Biochemist: The target is an RNA 2',3'-cyclic phosphodiesterase from Rhodospirillales.

Target sequence: MRLFVAIDLPRSLRETLAGLYGSLPGARWVAPDDIHLTLRFIGETRPDVADEVDYALRSLRGRRFDLALQQTGVFMSAGSRGASTLWAGVARSEPLDHLRCKIETALQRVGIAPERRRFQPHVSLARVDRVPDPVLAGWMQAHNLLRTDSVTIDNFTLFSSQPGPDRPVYTAEVDYELV

Starting minibinder: MEIEETEEGVHLVLDDLPPGINAGVILTWEEFDRITARDPRERRSPERRRLLRRLRRAIRRLRRILRLLR

Co-folded model of the target and the binder:
């Protein structure tokens, strides 16, 4: 099973992002139930290792923190199966970085290879393959000052991912409480 | 160029972007494996060459969009 750790965003953030829906002609917006902030991609994992991952994450002691989204960006697809995506950035958050580091440490203890790359948090908003480049750039320029109110994050989630006909299907396997 | 692994695939994050801007190219895992293949026969494959051309085009388009943001 393909695993990742993410924050399933609170409803108030989802509602704020929903205010953007439909504002970019040709975009295919991410469904509200699918909006999330990835903390660590784990990848293909055997069931016995997945149980160890769950145990390590259950043992993690993390604190609640405030999170805000800000700015926008784009990832362009090079291939035939991916989609170009519009995303929201995350306001700088030392507590978020700290939680990410604790998750990284917990995963290394059960044999998951260390992630050496910089953590660059983002939230996928829409697929933009059919949006002309000048229109997309204009939208991004109009929304480059996006800033949500802060919300308290009180949990994080282990997800599994399976292939789907149009996009991956995500399943929330376990939620972990922050204190 | 930085590489970020995600549940949707591999993000190739561009270097030397203006502060506060994140932009890049996304590959599926199959596409990433094909680009990074070490077997000489796979490295010469037509499929890999087509993918590299697509990647170059995606980067050029992204840079054009970034110029329009300025």
């Amino acid at each position: 099973m393909r695993l990742f750790v993410a924050i399933d965003l609170p409803r108030s953030l989802r509602e704020t992002l929903a205010g953007l829906y439909g504002s970019l002609p040709g975009a295919r917006w991410v469904a509200p139930d699918d909006i999330h902030l990835t903390l660590r991609f784990i990848g293909e994992t055997r069931p016995d290792v997945a149980d160890e991952v769950d145990y390590a994450l259950r043992s993690l002691r993390g604190r609640r923190f405030d999170l805000a989204l800000q700015q926008t960006g784009v990832f362009m697809s090079a291939g035939s199966r991916g989609a170009s995506t519009l995303w929201a950035g995350v306001a700088r958050s030392e507590p978020l970085d700290h939680l990410r580091c604790k998750i990284e440490t917990a995963l290394q203890r059960v044999g998951i290879a260390p992630e050496r790359r910089r953590f660059q948090p983002h939230v996928s908003l829409a697929r933009v393959d059919r949006v002309p480049d000048p229109v997309l750039a204009g939208w991004m320029q109009a929304h480059n000052l996006l800033r949500t109110d802060s919300v308290t994050i009180d949990n994080f989630t282990l997800f599994s991912s399976q292939p789907g006909p149009d996009r991956p299907v995500y399943t929330a396997e376990v939620d972990y409480e922050l204190v | 160029m930085e590489i970020e692994e995600t549940e949707e695939g591999v993000h190739l994050v561009l270097d030397d972007l203006p502060p506060g801007i994140n932009a890049g190219v996304i590959l599926t895992w199959e596409e990433f494996d094909r680009i990074t293949a070490r077997d000489p026969r796979e490295r010469r494959s037509p499929e890999r060459r087509r993918l590299l051309r697509r990647l170059r085009r995606a980067i050029r388009r992204l840079r054009r969009i970034l110029r329009l943001l300025r």

Structural biologist: All structures and binding effects here are predictions, with no binder made or tested.

Biochemist: What does Ile21Val do to the binder?

Structural biologist: Predicted binding is essentially unchanged, so the starting design remains the running best. Neither side chain makes steady target contact from this loop, which may be why losing a methyl group matters little.

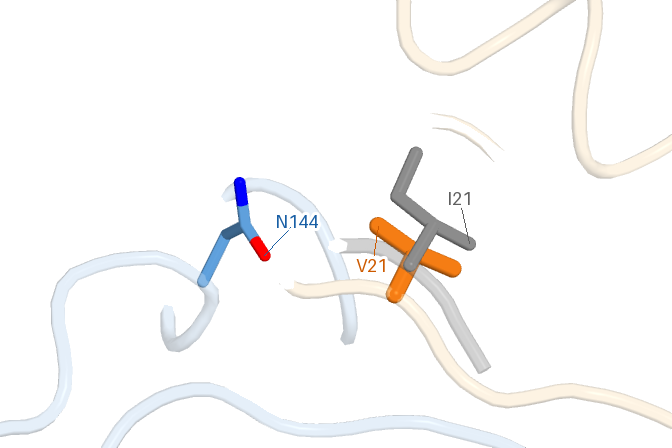
Ile21Val near target Asn144, with the old side chain gray, the new one orange and target residues blue. These views use one predicted model apiece and draw its polar contacts as dashes; the discussion ignores those that don't recur across predictions.

Biochemist: And His11Trp, in the binder's second strand?

Structural biologist: It is predicted to be tolerated, without gain, and is not kept. Histidine rests against target Phe75 and His122. The larger tryptophan also reaches target Trp87, so this aromatic patch seems to have room for bulk without rewarding it.

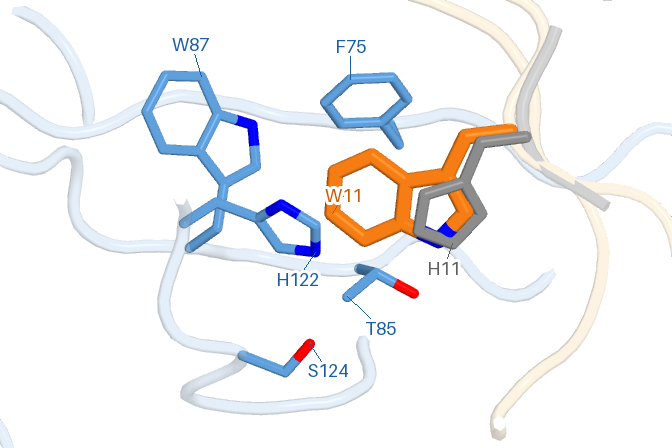
His11Trp with target Phe75, Trp87 and His122.

Biochemist: What about Glu5Ile, in the first strand?

Structural biologist: It scores level with the running best and is set aside. Isoleucine removes a negative charge close to target Glu115 and packs against target Phe41 and Arg117. However, binder Ile3 loses its backbone hydrogen bond to Arg117, perhaps cancelling the benefit.

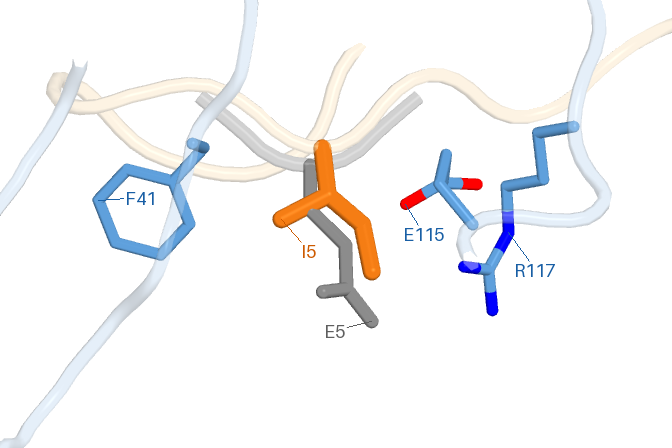
Glu5Ile with target Phe41, Glu115 and Arg117.

Biochemist: How does Glu31Gln fare, in the first helix?

Structural biologist: Predicted binding stays about the same, and we retain glutamate. It only grazes target Gly79 and Ser80, as glutamine does Ala78 and Gly79. The charge appears unimportant at this edge.

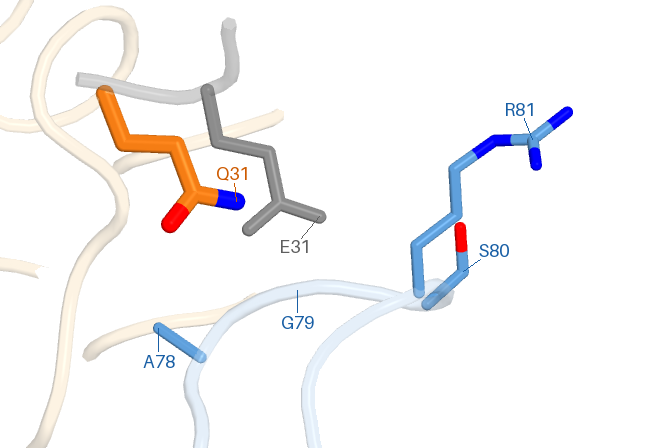
Glu31Gln beside target Ala78, Gly79 and Ser80.

Biochemist: Back in the first strand, what happens with Glu4Tyr?

Structural biologist: The modelled interface improves, making this the running best. Glutamate merely brushes target Arg117, Gln120 and His122, whereas tyrosine lies against target Arg118, Phe119 and Gln120. Its broad ring probably supplies packing surface that glutamate lacks, although binder His11 loses contact with target Phe75.

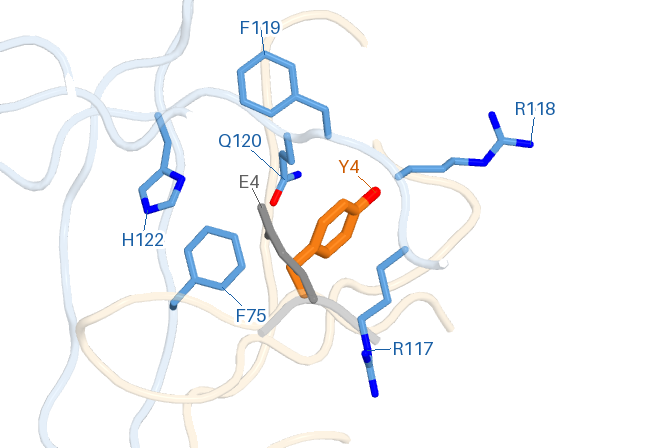
Glu4Tyr with target Arg117, Arg118, Phe119, Gln120 and His122.

Biochemist: And Leu69Asn, near the end of the third helix?

Structural biologist: It is a poorer predicted binder, so leucine stays. Leucine covers Ala137, Met140 and Gln141 on a target helix. Asparagine keeps the latter two and hydrogen-bonds to the Gln141 backbone, but leaves Ala137, while binder Ile21 loses target Met140 and Asn144. The polar bond seems a poor exchange for nonpolar packing.

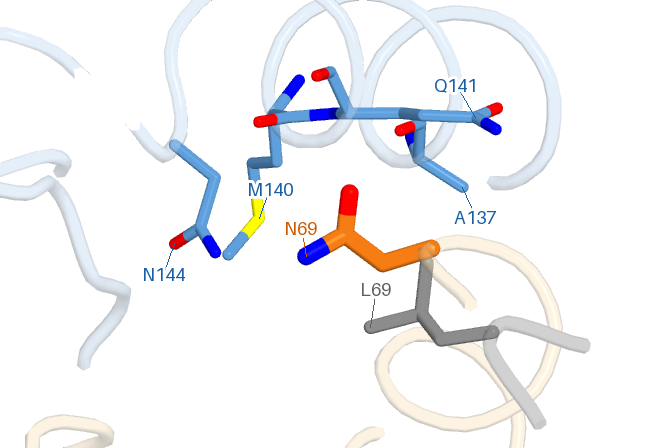
Leu69Asn with target Ala137, Met140 and Gln141.

Biochemist: What comes of Leu12Phe, in the second strand?

Structural biologist: It is predicted to be advantageous and joins Tyr4 in the running best. Neither residue steadily touches the target, so direct contacts don't explain this. The ring may adjust the binder's own packing. Elsewhere, binder Asn22 gains a hydrogen bond to the backbone of target Thr72, and binder Arg54 meets target Ala78.

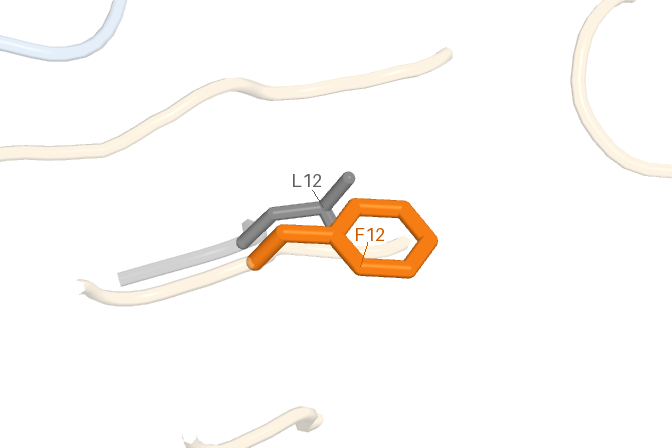
Leu12Phe, with no target residue close enough to draw.

Biochemist: What does Glu31Ala do in that background?

Structural biologist: It is predicted to impair binding and is dropped. Glutamate now hydrogen-bonds to the backbone of target Gly79, while alanine makes no steady contact. Since glutamine was tolerated earlier, a long polar side chain may matter more than charge.

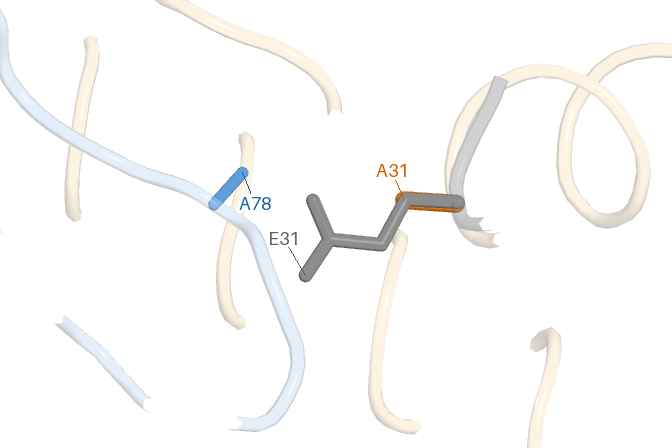
Glu31Ala near target Ala78, with the old binder laid onto the new pose.

Biochemist: How about Leu69His?

Structural biologist: It scores far below the running best, which stands. Like asparagine, histidine contacts target Met140 and Gln141 and hydrogen-bonds to the Gln141 backbone, but gives up leucine's packing on Ala137. Both results suggest that this spot prefers a nonpolar side chain.

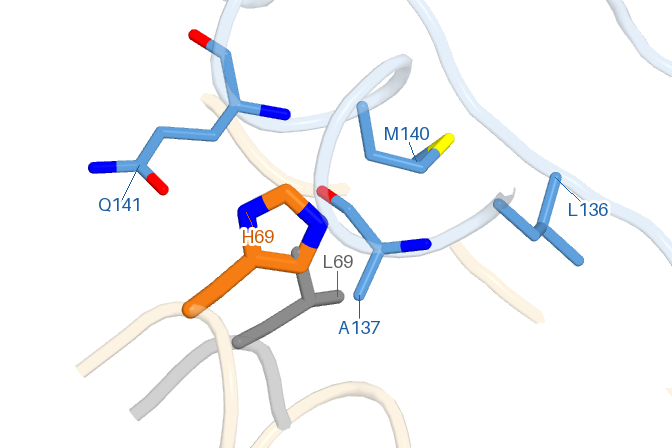
Leu69His with target Ala137, Met140 and Gln141.

Biochemist: And next door, Leu68Ser?

Structural biologist: The modelled interface deteriorates sharply, so we keep leucine. It spans target Asp133, Pro134 and Ala137, and its backbone hydrogen-bonds to target Gln141. Serine scarcely reaches Ala137, and is probably too small and polar to cover that surface.

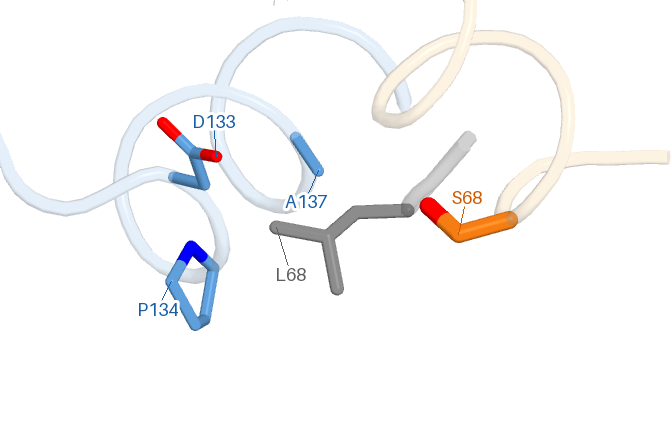
Leu68Ser with target Asp133, Pro134 and Ala137.

Biochemist: What happens with Ala23Pro, in the third strand?

Structural biologist: It is predicted to be severely damaging and is discarded. Alanine lightly touches target Val74 and Phe75. Proline packs against Val74, but binder Asn22 loses its hydrogen bonds to the backbones of target Thr72 and Val74. Proline restricts the backbone and lacks an amide hydrogen, so it probably distorts the pairing between binder and target strands.

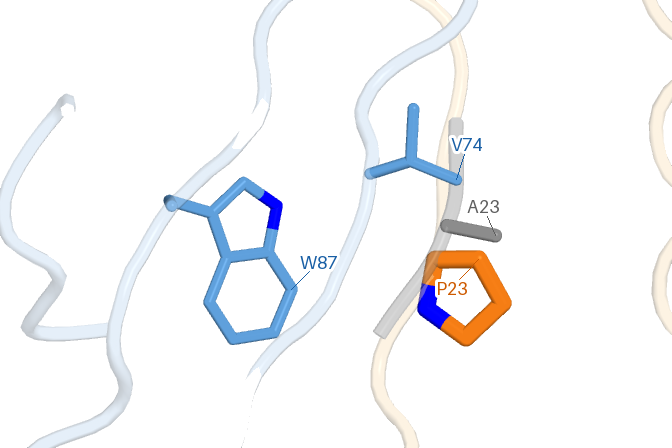
Ala23Pro with target Val74 and Trp87.

Biochemist: One residue along, what about Gly24Asn?

Structural biologist: This is a better predicted binder and becomes the running best, with Tyr4 and Phe12. Asparagine preserves glycine's backbone hydrogen bonds to target Val74 and Met76 while adding packing against target Phe75, plausibly using space that glycine leaves empty. Farther away, binder Tyr4 gains a hydrogen bond to target Gln120, and binder Glu7 a salt bridge to target Arg40, so the benefit may not be purely local.

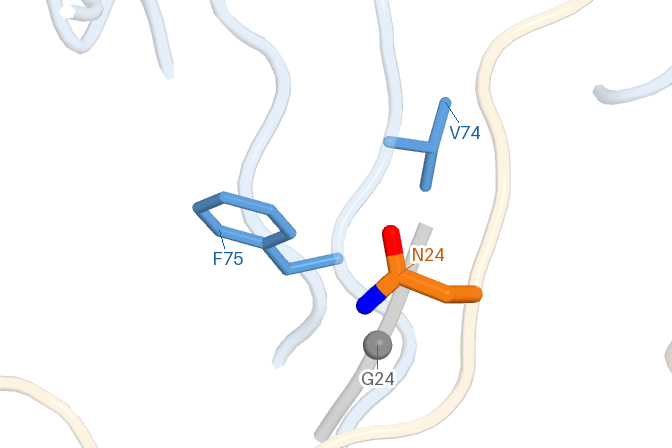
Gly24Asn with target Val74 and Phe75.

Biochemist: And Thr6Pro, in the first strand?

Structural biologist: Predicted binding is greatly impaired, and threonine stays. It packs against target Arg118, whereas proline meets target Thr85 in a shifted pose. Binder Glu2 loses its salt bridge to Arg118, and binder Tyr4 loses its Arg118 packing and its hydrogen bond to target Gln120. Proline probably bends the strand out of position.

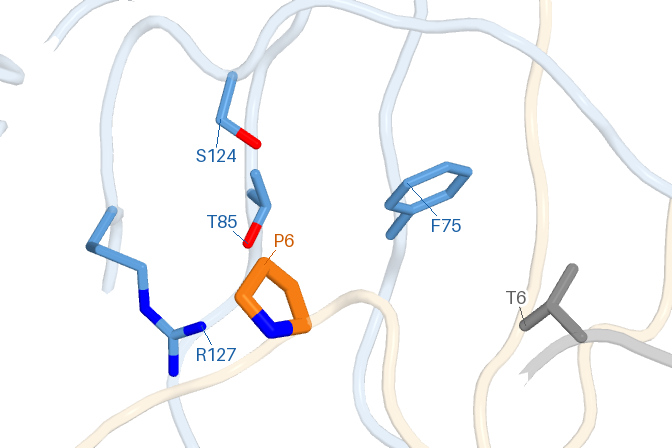
Thr6Pro with target Phe75 and Thr85, the old binder laid onto the new pose.

Biochemist: What is the effect of His11Gln?

Structural biologist: It is predicted to be neutral and is not carried forward. Glutamine retains histidine's contact with target Phe75 and adds a hydrogen bond to target Gln120. Meanwhile, binder Tyr4 loses Gln120 and binder Glu2 loses its salt bridge to target Arg118, so gains and losses may balance.

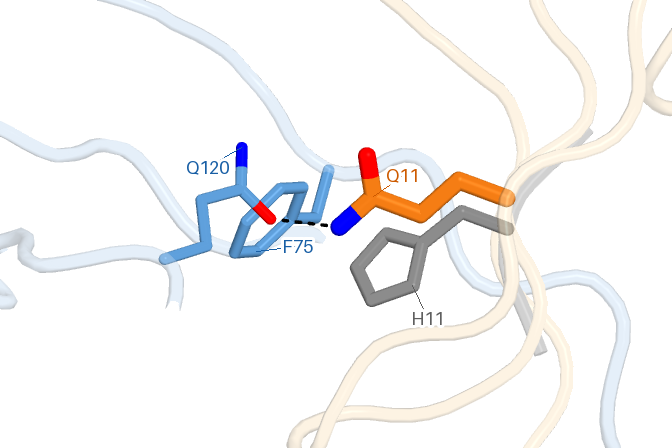
His11Gln with target Phe75 and Gln120.

Biochemist: What about Leu68Glu?

Structural biologist: It is a much poorer predicted binder and is rejected. No reliable pose emerges, so its contacts are unknown. Leucine lies against target Asp133, Pro134 and Ala137, where glutamate would put a negative charge beside another and onto nonpolar surface. Together with serine's result, this suggests a need for hydrophobic bulk.

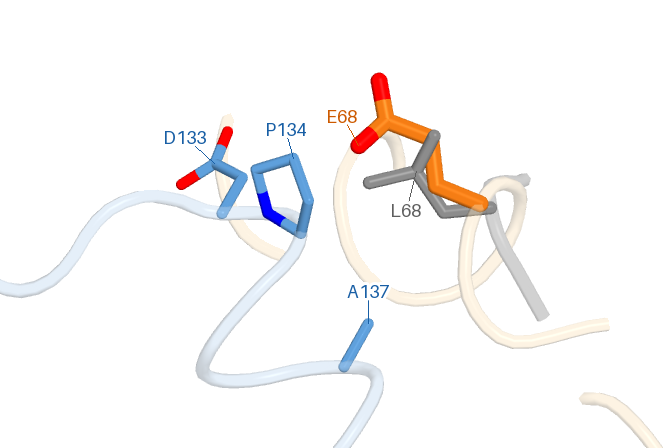
Leu68Glu laid onto the earlier design's pose, with target Asp133, Pro134 and Ala137.

Biochemist: And Leu55Val, earlier in that helix?

Structural biologist: It scores far below the running best, so leucine remains. Both residues pack against target Ala78, so that contact doesn't explain the drop. Valine is shorter and less suited to helices, and might disturb the binder's fold. At a distance, binder Tyr4, Glu5 and Thr6 all lose contacts with target Arg118.

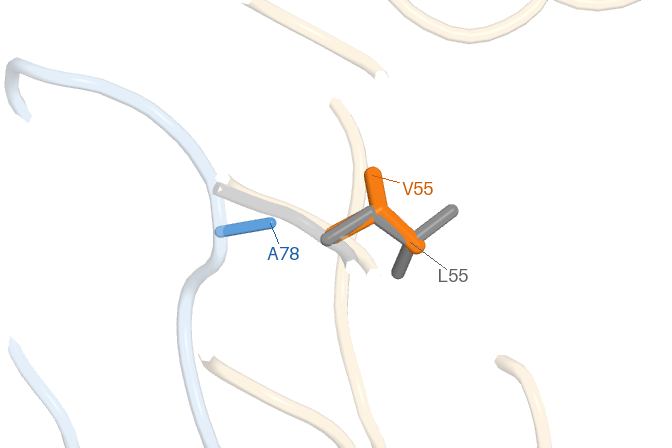
Leu55Val with target Ala78.

Biochemist: Which design is best overall?

Structural biologist: The one carrying Glu4Tyr + Leu12Phe + Gly24Asn. It is a far better predicted binder than the start, with a confidently modelled interface.

Final sequence: MEIYETEEGVHFVLDDLPPGINANVILTWEEFDRITARDPRERRSPERRRLLRRLRRAIRRLRRILRLLR

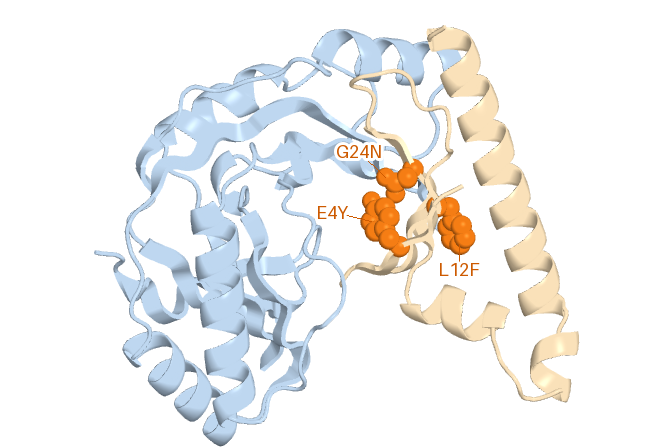
The final complex, with the target pale blue, the binder pale orange and the side chains at positions 4, 12 and 24 as orange spheres.

Biochemist: So what does this target want from a binder?

Structural biologist: The predictions favor three contact regions. In the middle, binder Asn22, Asn24 and Ile26 pair their backbones with target Val74, Met76 and Ala78. There, asparagine is preferred to glycine at position 24, against target Phe75, and proline is disfavored at 23.

On one side, the binder's first strand runs along target Arg117 to Gln120. The models favor tyrosine at position 4, for packing and hydrogen bonding, and no proline at 6. Binder Glu2 and Glu7 form salt bridges with target Arg118 and Arg40, though neither was mutated.

On the other side, binder Ile65, Leu68 and Leu69 cover the target surface from Asp133 to Gln141, with binder Arg61 and Arg64 pairing with Asp133. The predictions favor leucine at 68 and 69, where every polar or charged replacement tried does worse.

They also prefer leucine to valine at binder position 55, phenylalanine to leucine at 12, and a long polar residue to alanine at 31. Positions 5, 11 and 21 appear more forgiving of the changes tried. Above all, the predictions favor avoiding proline in the contacting strands and keeping the end of the third helix hydrophobic.